# Side-chain swaps in a nanobody against methionine aminopeptidase

The target is methionine aminopeptidase from Bacteria candidate phyla: MPISIKTKQEIAILREGGKRLAEILRAVAAEVKAGVSTHALNDLAEKLITERGDTPSFLGYSPSGAKRPFPAALCVSVNDEVVHGIPNETEKFLKEGDIVTLDAGLIHQGLFTDSAITVGVGKINEKAQKLIDVTKKSLSVGIKAVRAGATTGDIGYAIEKFVKPFGYGIVRELAGHGVGYAVHEEPFVPNFGKRGEGVVLKAGMVLAIEPMLNEGGAVVKLASDGYTYRTRDGSRSAHFEHTVVVTENGSDILTAS

The starting nanobody, numbered sequentially along its chain, is: QVQLQESGGGLVQAGGSLTLSCAVSGLTYSILAVGWFRQAPGKEREFVAAINWLARTTYYTDSVKGRFTISRDNAKNTVFLQMNSLKPEDTAVYYCAAKPWTIRGDIDDPDAYAYWGQGTQVTVSS

Predicted structure:
């Protein structure tokens, strides 16, 4: 598919949808505590999306290679689950010390935004907190590399260079992507790379930038549910994501409130 | 669309070496990885090796580790499979394939690959 440039009117709609999504993720994160079921977190996310007239973009989504549609509005990925954890097929309860990634998308007036945050469940140890903090900062570092004339490789390079001294595995089999007219669009936005490589960014491109960092090695594996990616070595993984629009001299975060 | 063209197959004696090439063209920015798979007559297609398109991280099936090397030319969209210490069991049609970032699945799963070359025969005689 060709890489799209969104109009000023489309960007205004994406900005409102992104603001709503940011508010929803904050509200869902406020309900994270020991003993809460992942099913309840999904129900809340779905309710908050739909009560304002929006649509959960992940519910019923069938990416290529999937044997069935995604069955939930919210991905809930706990500890060694990197992304796409299914919250509502088995009984899962959050426990003190867990880290949990909440990842949602919504459709507002026909346009898609995507965002994710990782939070701790109750008190978490220093290693878990550091993973969360570094992953969150790596997203900010990636976003700062965005401007018209930069490349997708510049974004990944910035993330990789920042992460390298911490020794975390940078997930290489999953990436950020274009977004706006669909859940996933071109271009591919890796969390690693070389300066100047990849797709040249143009003002009006809308990107989901989403570093995924593992305490251990970078390798992941797809679980038998067909959706959940786990770290191969069982180490914890954290994930942060924003939808941004490329501007002439930088970017705007659309998934901010 | 991505197109893949293999070359470099042929007949070689056991213990010998061969280099396969895969020319990749089209929308290459959409590619996560390029892999080599092989299929002997009457058998299922099996994973041999893969390289992440950008990071150059390499993956190998156990039976070829230490003997085969996958690499990518920095200046060209060409992936190479250097095959050393060849055995009769390596005899197969070798396919290169491209995995886009949009298709779910592990790097060694042929169902995760969307684009396939036509294959090149490698025959290892004892």
């Amino acid at each position: 598919m060709p890489i799209s440039i969104k109009t000023k009117q489309e960007i205004a709609i994406l900005r409102e949808g992104g603001k709503r999504l940011a508010e929803i993720l904050r509200a869902v994160a406020a309900e994270v505590k020991a003993g809460v079921s992942t099913h309840a977190l999904n129900d809340l996310a779905e309710k908050l999306i739909t009560e304002r007239g929006d649509t959960p973009s992940f519910l019923g989504y069938s990416p290529s290679g999937a044997k069935r549609p995604f069955p939930a509005a919210l991905c809930v990925s706990v500890n060694d689950e990197v992304v796409h954890g299914i919250p509502n097929e088995t009984e899962k309860f959050l426990k003190e010390g867990d880290i949990v990634t909440l990842d949602a998308g919504l459709i507002h007036q026909g346009l898609f935004t995507d965002s994710a945050i990782t939070v701790g469940v109750g008190k978490i140890n220093e290693k878990a907190q550091k993973l969360i903090d570094v992953t969150k900062k790596s997203l900010s570092v990636g976003i700062k590399a965005v401007r018209a004339g930069a490349t997708t490789g510049d974004i990944g390079y910035a993330i990789e260079k920042f992460v390298k001294p911490f020794g975390y595995g940078i997930v290489r089999e999953l990436a950020g992507h274009g977004v706006g007219y669909a859940v996933h669009e071109e271009p591919f936005v890796p969390n690693f790379g070389k300066r100047g490589e990849g797709v040249v960014l143009k003002a009006g491109m809308v990107l989901a930038i989403e570093p995924m960092l593992n305490e251990g090695g970078a390798v992941v594996k797809l679980a038998s549910d067909g959706y959940t990616y786990r770290t191969r070595d069982g180490s914890r993984s954290a994930h942060f994501e924003h939808t941004v629009v490329v501007t002439e001299n930088g970017s705007d975060i659309l998934t901010a409130s | 669309q991505v197109q893949l063209q293999e070359s470099g197959g042929g007949l070689v004696q056991a213990g010998g070496s061969l280099t396969l090439s895969c020319a990749v063209s089209g929308l290459t920015y959409s590619i996560l990885a390029v892999g080599w798979f092989r299929q002997a007559p009457g058998k299922e297609r099996e994973f041999v090796a893969a390289i992440n398109w950008l990071a150059r991280t390499t993956y190998y099936t156990d039976s070829v580790k230490g003997r085969f090397t996958i690499s990518r030319d920095n200046a060209k969209n060409t992936v190479f499979l250097q095959m050393n210490s060849l055995k009769p069991e390596d005899t197969a049609v070798y396919y290169c394939a491209a995995k886009p970032w949009t298709i779910r699945g592990d790097i060694d799963d042929p169902d995760a690959y969307a684009y396939w070359g036509q294959g090149t025969q490698v025959t290892v005689s004892s």

All structures and binding outcomes here are computer predictions, not measurements.

## Asn52Phe and Arg104Gln

Problem: The binder's Asn52, in CDR2, hydrogen-bonds to the backbone of target Arg172. Its Arg104, in CDR3, contacts target Pro63, Ser64, His84, Gly226 and Tyr227. What do Asn52Phe and Arg104Gln do?

Solution: The modelled interface improves, and both swaps are kept. Phe52 packs against target Arg172 and Glu173, while Gln104 keeps the backbone bond to Ser64 but loses His84. Binder Arg56 and Asp106 gain salt bridges. Added packing may help, though neither swap is tested alone.

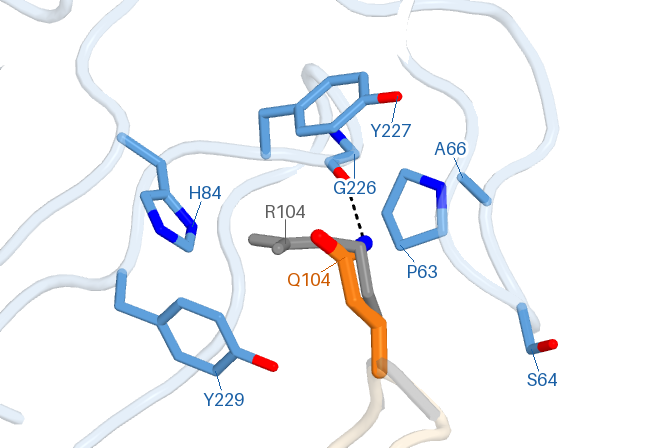
Arg104Gln, with the old side chain gray, the new one orange and target residues, including Pro63, Ser64 and His84, blue. Throughout, dashed lines are the polar contacts of just the one model drawn; some don't hold up in repeat predictions, and the text doesn't count them.

## Phe52Trp, Leu54Phe and Ala55Pro

Problem: In CDR2, Phe52 touches target Arg172 and Glu173, Leu54 touches target Pro190, and Ala55 target Phe192. How do tryptophan, phenylalanine and proline compare?

Solution: The variant ranks lower and is dropped. Trp52 loses Glu173, Phe54 shifts to target Glu197, and Pro55 stays on Phe192. A bulkier, stiffer loop may fit less well.

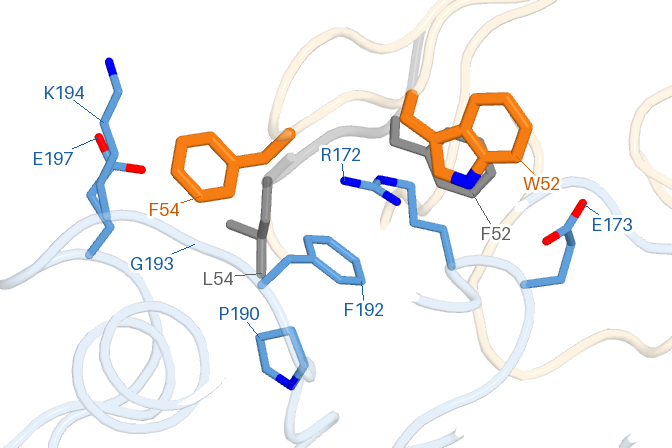
Leu54Phe and Phe52Trp near target Arg172, Pro190 and Glu197.

## Trp101Tyr and Asp108Lys

Problem: In CDR3, Trp101 lies against target His177, His184, Glu185, Glu186 and Phe188, while Asp108 grazes target Arg232. What follows from Trp101Tyr with Asp108Lys?

Solution: The pair greatly underperforms in silico and is discarded. No reliable pose emerges. Tyrosine may cover too little surface, or lysine may repel Arg232.

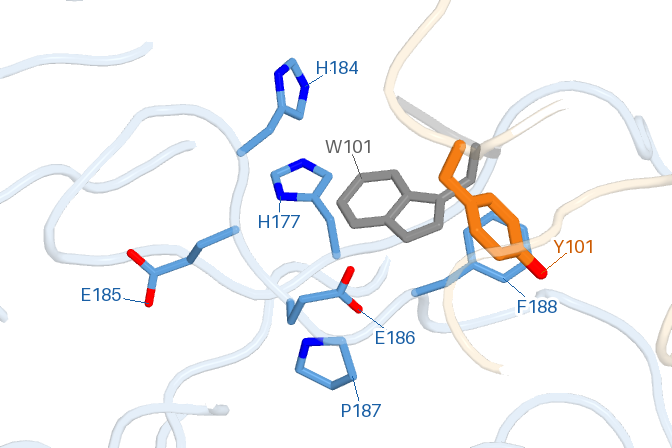
Trp101Tyr laid onto the earlier design's pose, beside target His177, His184 and Phe188.

## Tyr29His, Phe52Asn and Gln104Tyr

Problem: Tyr29, in CDR1, touches target Val199. Binder Phe52 meets target Arg172 and Glu173, and Gln104 meets target Pro63, Ser64, Gly226 and Tyr227. What if they become histidine, asparagine and tyrosine?

Solution: The set is predicted to be neutral and is not adopted. Tyr104 packs broadly, reaching target His84, Leu222 and Tyr229, but His29 makes little contact and Asn52 trades packing for its original backbone bond. Gains and losses may cancel.

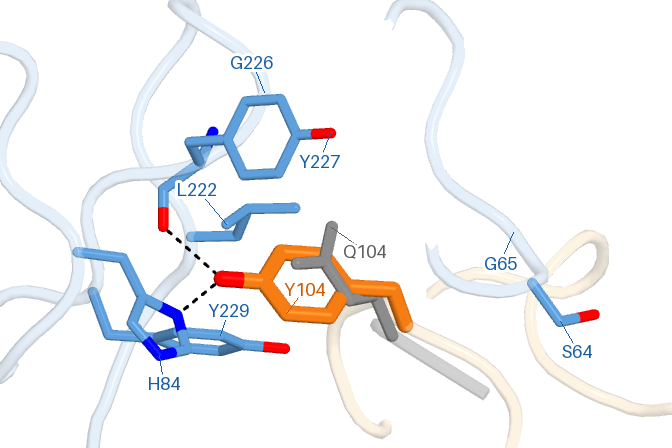
Gln104Tyr among target His84, Leu222, Tyr227 and Tyr229.

## Leu54His, Ala55Met and Arg56Tyr

Problem: Binder Leu54 and Ala55 rest on target Pro190 and Phe192, and Arg56 pairs with target Glu197, close to the like-charged Lys194. How do histidine, methionine and tyrosine fare?

Solution: They rank far lower and are dropped. With no dependable pose, lost hydrophobic packing, crowding and the missing salt bridge are only possible causes.

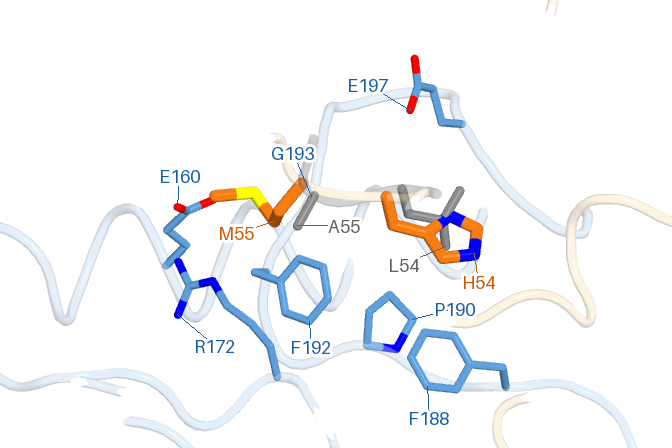
Ala55Met and Leu54His near target Arg172, Pro190 and Phe192.

## Leu32Asn and Ile103Thr

Problem: Leu32, in CDR1, contacts target Glu173 and Phe188, and Ile103, in CDR3, contacts target Ser64. What happens when they turn into polar asparagine and threonine?

Solution: The ranking hardly moves, so the best design so far stands. Asn32 hydrogen-bonds to the backbone of target Arg172, while Thr103 only brushes the surface. New polar bonds may offset lost packing.

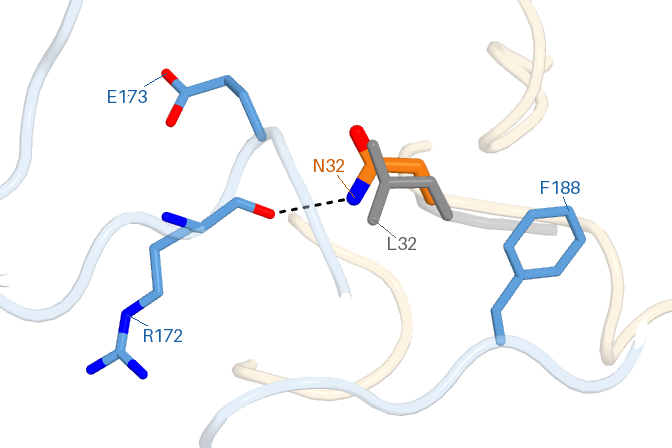
Leu32Asn beside target Arg172, Glu173 and Phe188.

## Phe52Ser

Problem: The ring of binder Phe52 lies on target Arg172 and Glu173. What does serine do in its place?

Solution: This single swap is predicted to be strongly deleterious, and Phe52 stays. The variant cannot be placed confidently. Serine probably supplies neither phenylalanine's packing nor asparagine's reach to the target backbone.

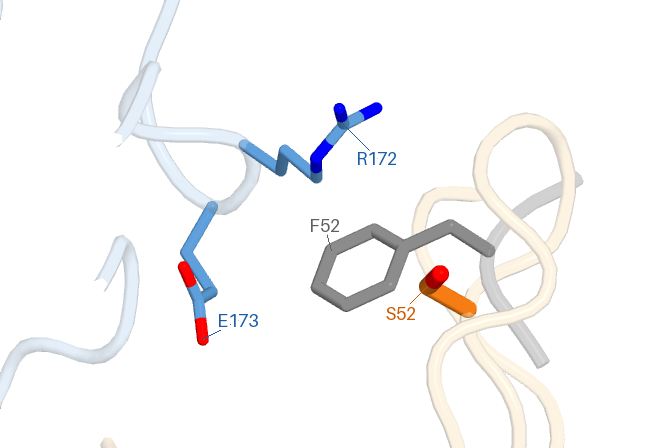
Phe52Ser beside target Arg172 and Glu173.

## Leu27Gln and Gly105Leu

Problem: Leu27, in CDR1, has no lasting target contact, while Gly105, in CDR3, hydrogen-bonds through its backbone to target Tyr229. What comes of Leu27Gln with Gly105Leu?

Solution: The pair underperforms in silico and is set aside. Its pose is uncertain, but suspicion falls on position 105, the one at the interface.

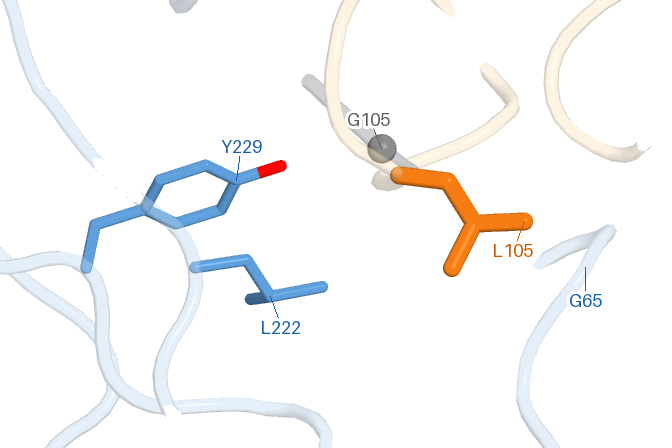
Gly105Leu near target Gly65, Leu222 and Tyr229.

## Gly105Leu

Problem: What if leucine replaces binder Gly105, the partner of target Tyr229, with no other swap?

Solution: The design ranks far lower and is not kept. Again there is no trustworthy pose. In this version of the loop, glycine's small size or backbone freedom seems to matter.

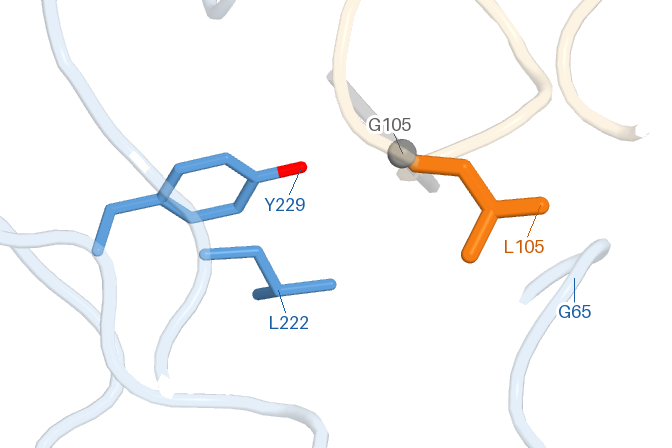
Gly105Leu alone, with target Gly65, Leu222 and Tyr229.

## Thr57Asp, Ile103Val and Ala114Ile

Problem: Thr57, in CDR2, skims target Arg172. In CDR3, Ile103 touches target Ser64 and Ala114 has no steady partner. What do aspartate, valine and isoleucine bring?

Solution: The modelled interface improves greatly, and all three are carried forward. Asp57 forms a salt bridge with Arg172, Val103 stays on Ser64, and Ile114 still lacks a partner. The charge pair is the likeliest contributor, though it is not isolated.

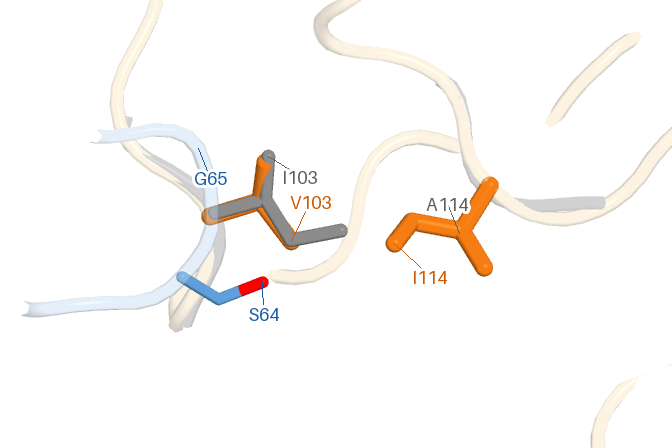
Ile103Val and Ala114Ile, with target Ser64 and Gly65.

## Asp106Leu

Problem: Asp106, in CDR3, touches target Lys221 and Leu222 and hydrogen-bonds to the latter's backbone. How does nonpolar leucine compare?

Solution: Leucine outperforms aspartate in silico and joins the best design so far. It gives up the hydrogen bond but extends its packing to target Glu173 and Tyr229. This partly hydrophobic patch appears to favor a greasy side chain, and removing a negative charge near Glu173 may also help.

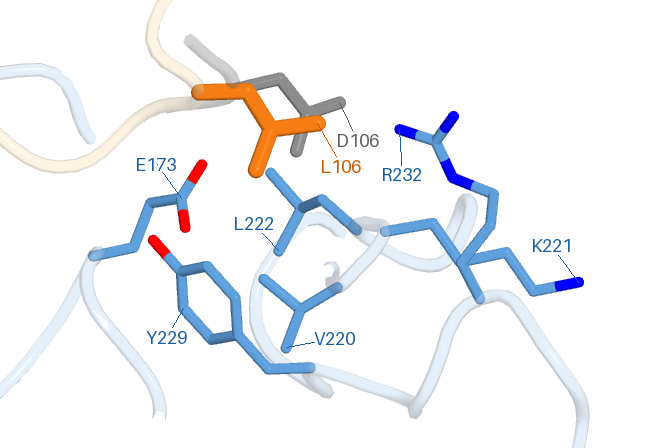
Asp106Leu among target Glu173, Lys221, Leu222 and Tyr229.

## Ser30His, Thr102Tyr and Leu106Trp

Problem: Binder Ser30 and Thr102 lightly touch target Glu186 and Ser64, respectively, while Leu106 sits against target Glu173, Lys221, Leu222 and Tyr229. What if they become histidine, tyrosine and tryptophan?

Solution: The trio is predicted to be highly deleterious and is dropped. No convincing pose results. The rings may crowd the interface, but no single one can be blamed.

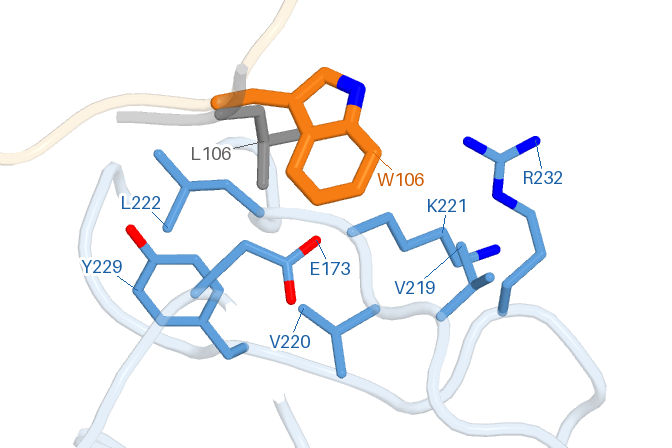
Leu106Trp near target Lys221, Leu222 and Tyr229.

## Leu32Arg, Leu54Ile and Thr102His

Problem: Binder Leu32 contacts target Glu173 and Phe188, Leu54 now covers target Phe188, Pro190 and Phe192, and Thr102 grazes target Ser64. How do arginine, isoleucine and histidine perform?

Solution: They underperform badly in silico and are discarded. Without a reliable pose, contacts cannot explain why, although disturbing both leucines around Phe188 is a plausible cost.

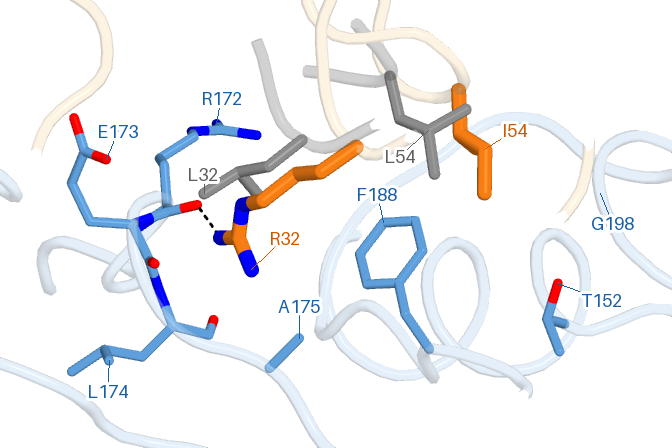
Leu32Arg and Leu54Ile near target Arg172, Glu173 and Phe188.

## Leu54Ile and Asp57Arg

Problem: Binder Leu54 lies on target Phe188, Pro190 and Phe192, and Asp57 pairs with target Arg172. What do Leu54Ile and the charge reversal Asp57Arg do?

Solution: The modelled interface deteriorates sharply, so neither is kept. Ile54 loses both phenylalanines, and Arg57 leaves Arg172 for target Glu160 and Phe192. Charge repulsion and altered branching may together displace the loop.

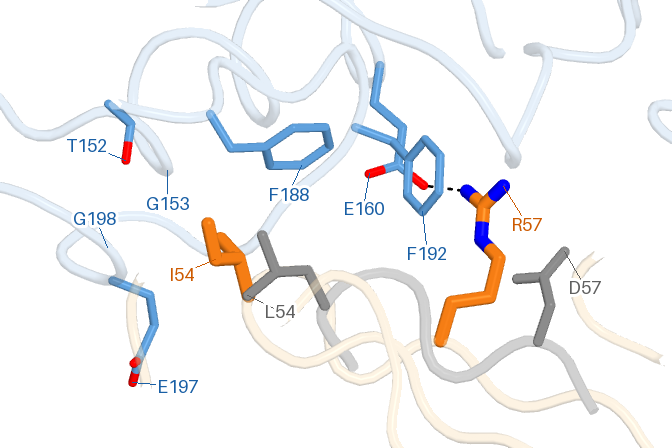
Leu54Ile and Asp57Arg with target Glu160, Phe188 and Phe192.

## Tyr29Trp and Gly105Leu

Problem: Binder Tyr29 now touches target Pro2, Glu186 and Val199, and Gly105 still bonds to target Tyr229. What is the effect of Tyr29Trp with Gly105Leu?

Solution: The pair is predicted to be beneficial and is carried forward. Trp29 settles on target Glu197 and Gly198, and Leu105 on target Gly65. Binder Ser30 and Gln104 gain hydrogen bonds to target Glu186 and His84. Since Gly105Leu alone ranks far lower in an earlier design, Trp29 or the intervening swaps, including those at 103 and 106, may accommodate it.

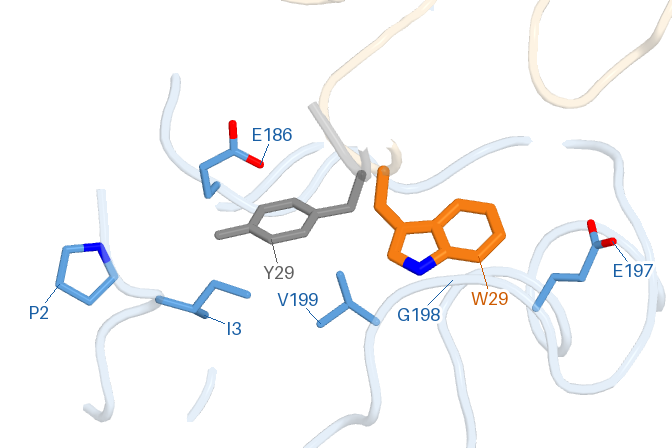
Tyr29Trp near target Glu186, Glu197, Gly198 and Val199.

## Ser30Asp and Leu105Ile

Problem: Binder Ser30 hydrogen-bonds to target Glu186, and Leu105 touches target Gly65. What changes with aspartate and isoleucine?

Solution: The variant ranks far lower and is dropped. Ile105 still meets Gly65, but Asp30 puts a negative charge beside Glu186, and binder Trp101 loses target Glu186 and His184. Repulsion is the likelier cause, though the swaps are not separated.

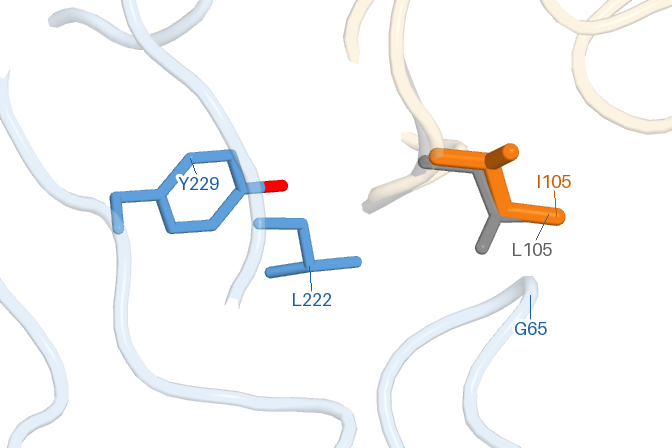
Leu105Ile beside target Gly65, Leu222 and Tyr229.

## The overall best design

The best design ranks far higher than the start. It carries Tyr29Trp, Asn52Phe, Thr57Asp, Ile103Val, Arg104Gln, Gly105Leu, Asp106Leu and Ala114Ile.

Its sequence is: QVQLQESGGGLVQAGGSLTLSCAVSGLTWSILAVGWFRQAPGKEREFVAAIFWLARDTYYTDSVKGRFTISRDNAKNTVFLQMNSLKPEDTAVYYCAAKPWTVQLLIDDPDAYIYWGQGTQVTVSS

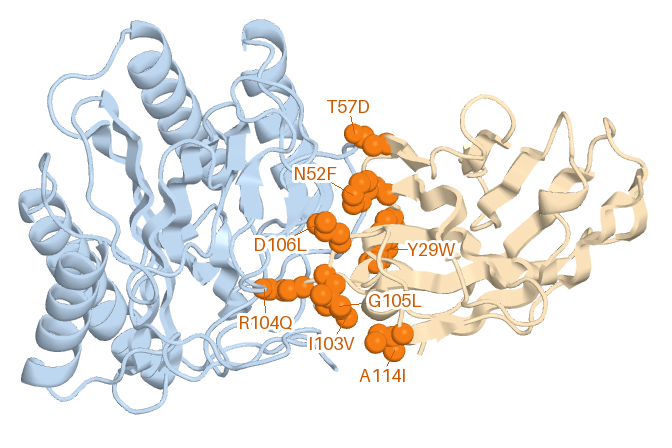
The final complex, with the target pale blue, the binder pale orange and side chains that differ from the start as orange spheres.

## What this target wants

In CDR2, the predictions favor phenylalanine at 52 against target Arg172 and Glu173, an acid at 57 facing Arg172, and leucine at 54 with alanine at 55 on the hydrophobic patch around target Phe192. In CDR3, they favor keeping tryptophan at 101 across target His184 to Phe188, a backbone bond from 104 to target Ser64, and leucine at 106 against target Leu222 and Tyr229. In CDR1, they favor a small, neutral hydrogen-bond donor at 30 beside target Glu186. Tryptophan at 29 and leucine at 105 are supported only as a pair.

The predictions disfavor serine at 52 and, judging from combined swaps, like charges facing target Arg172 or Glu186, isoleucine or rings at 54, and extra bulk around 102 and 106.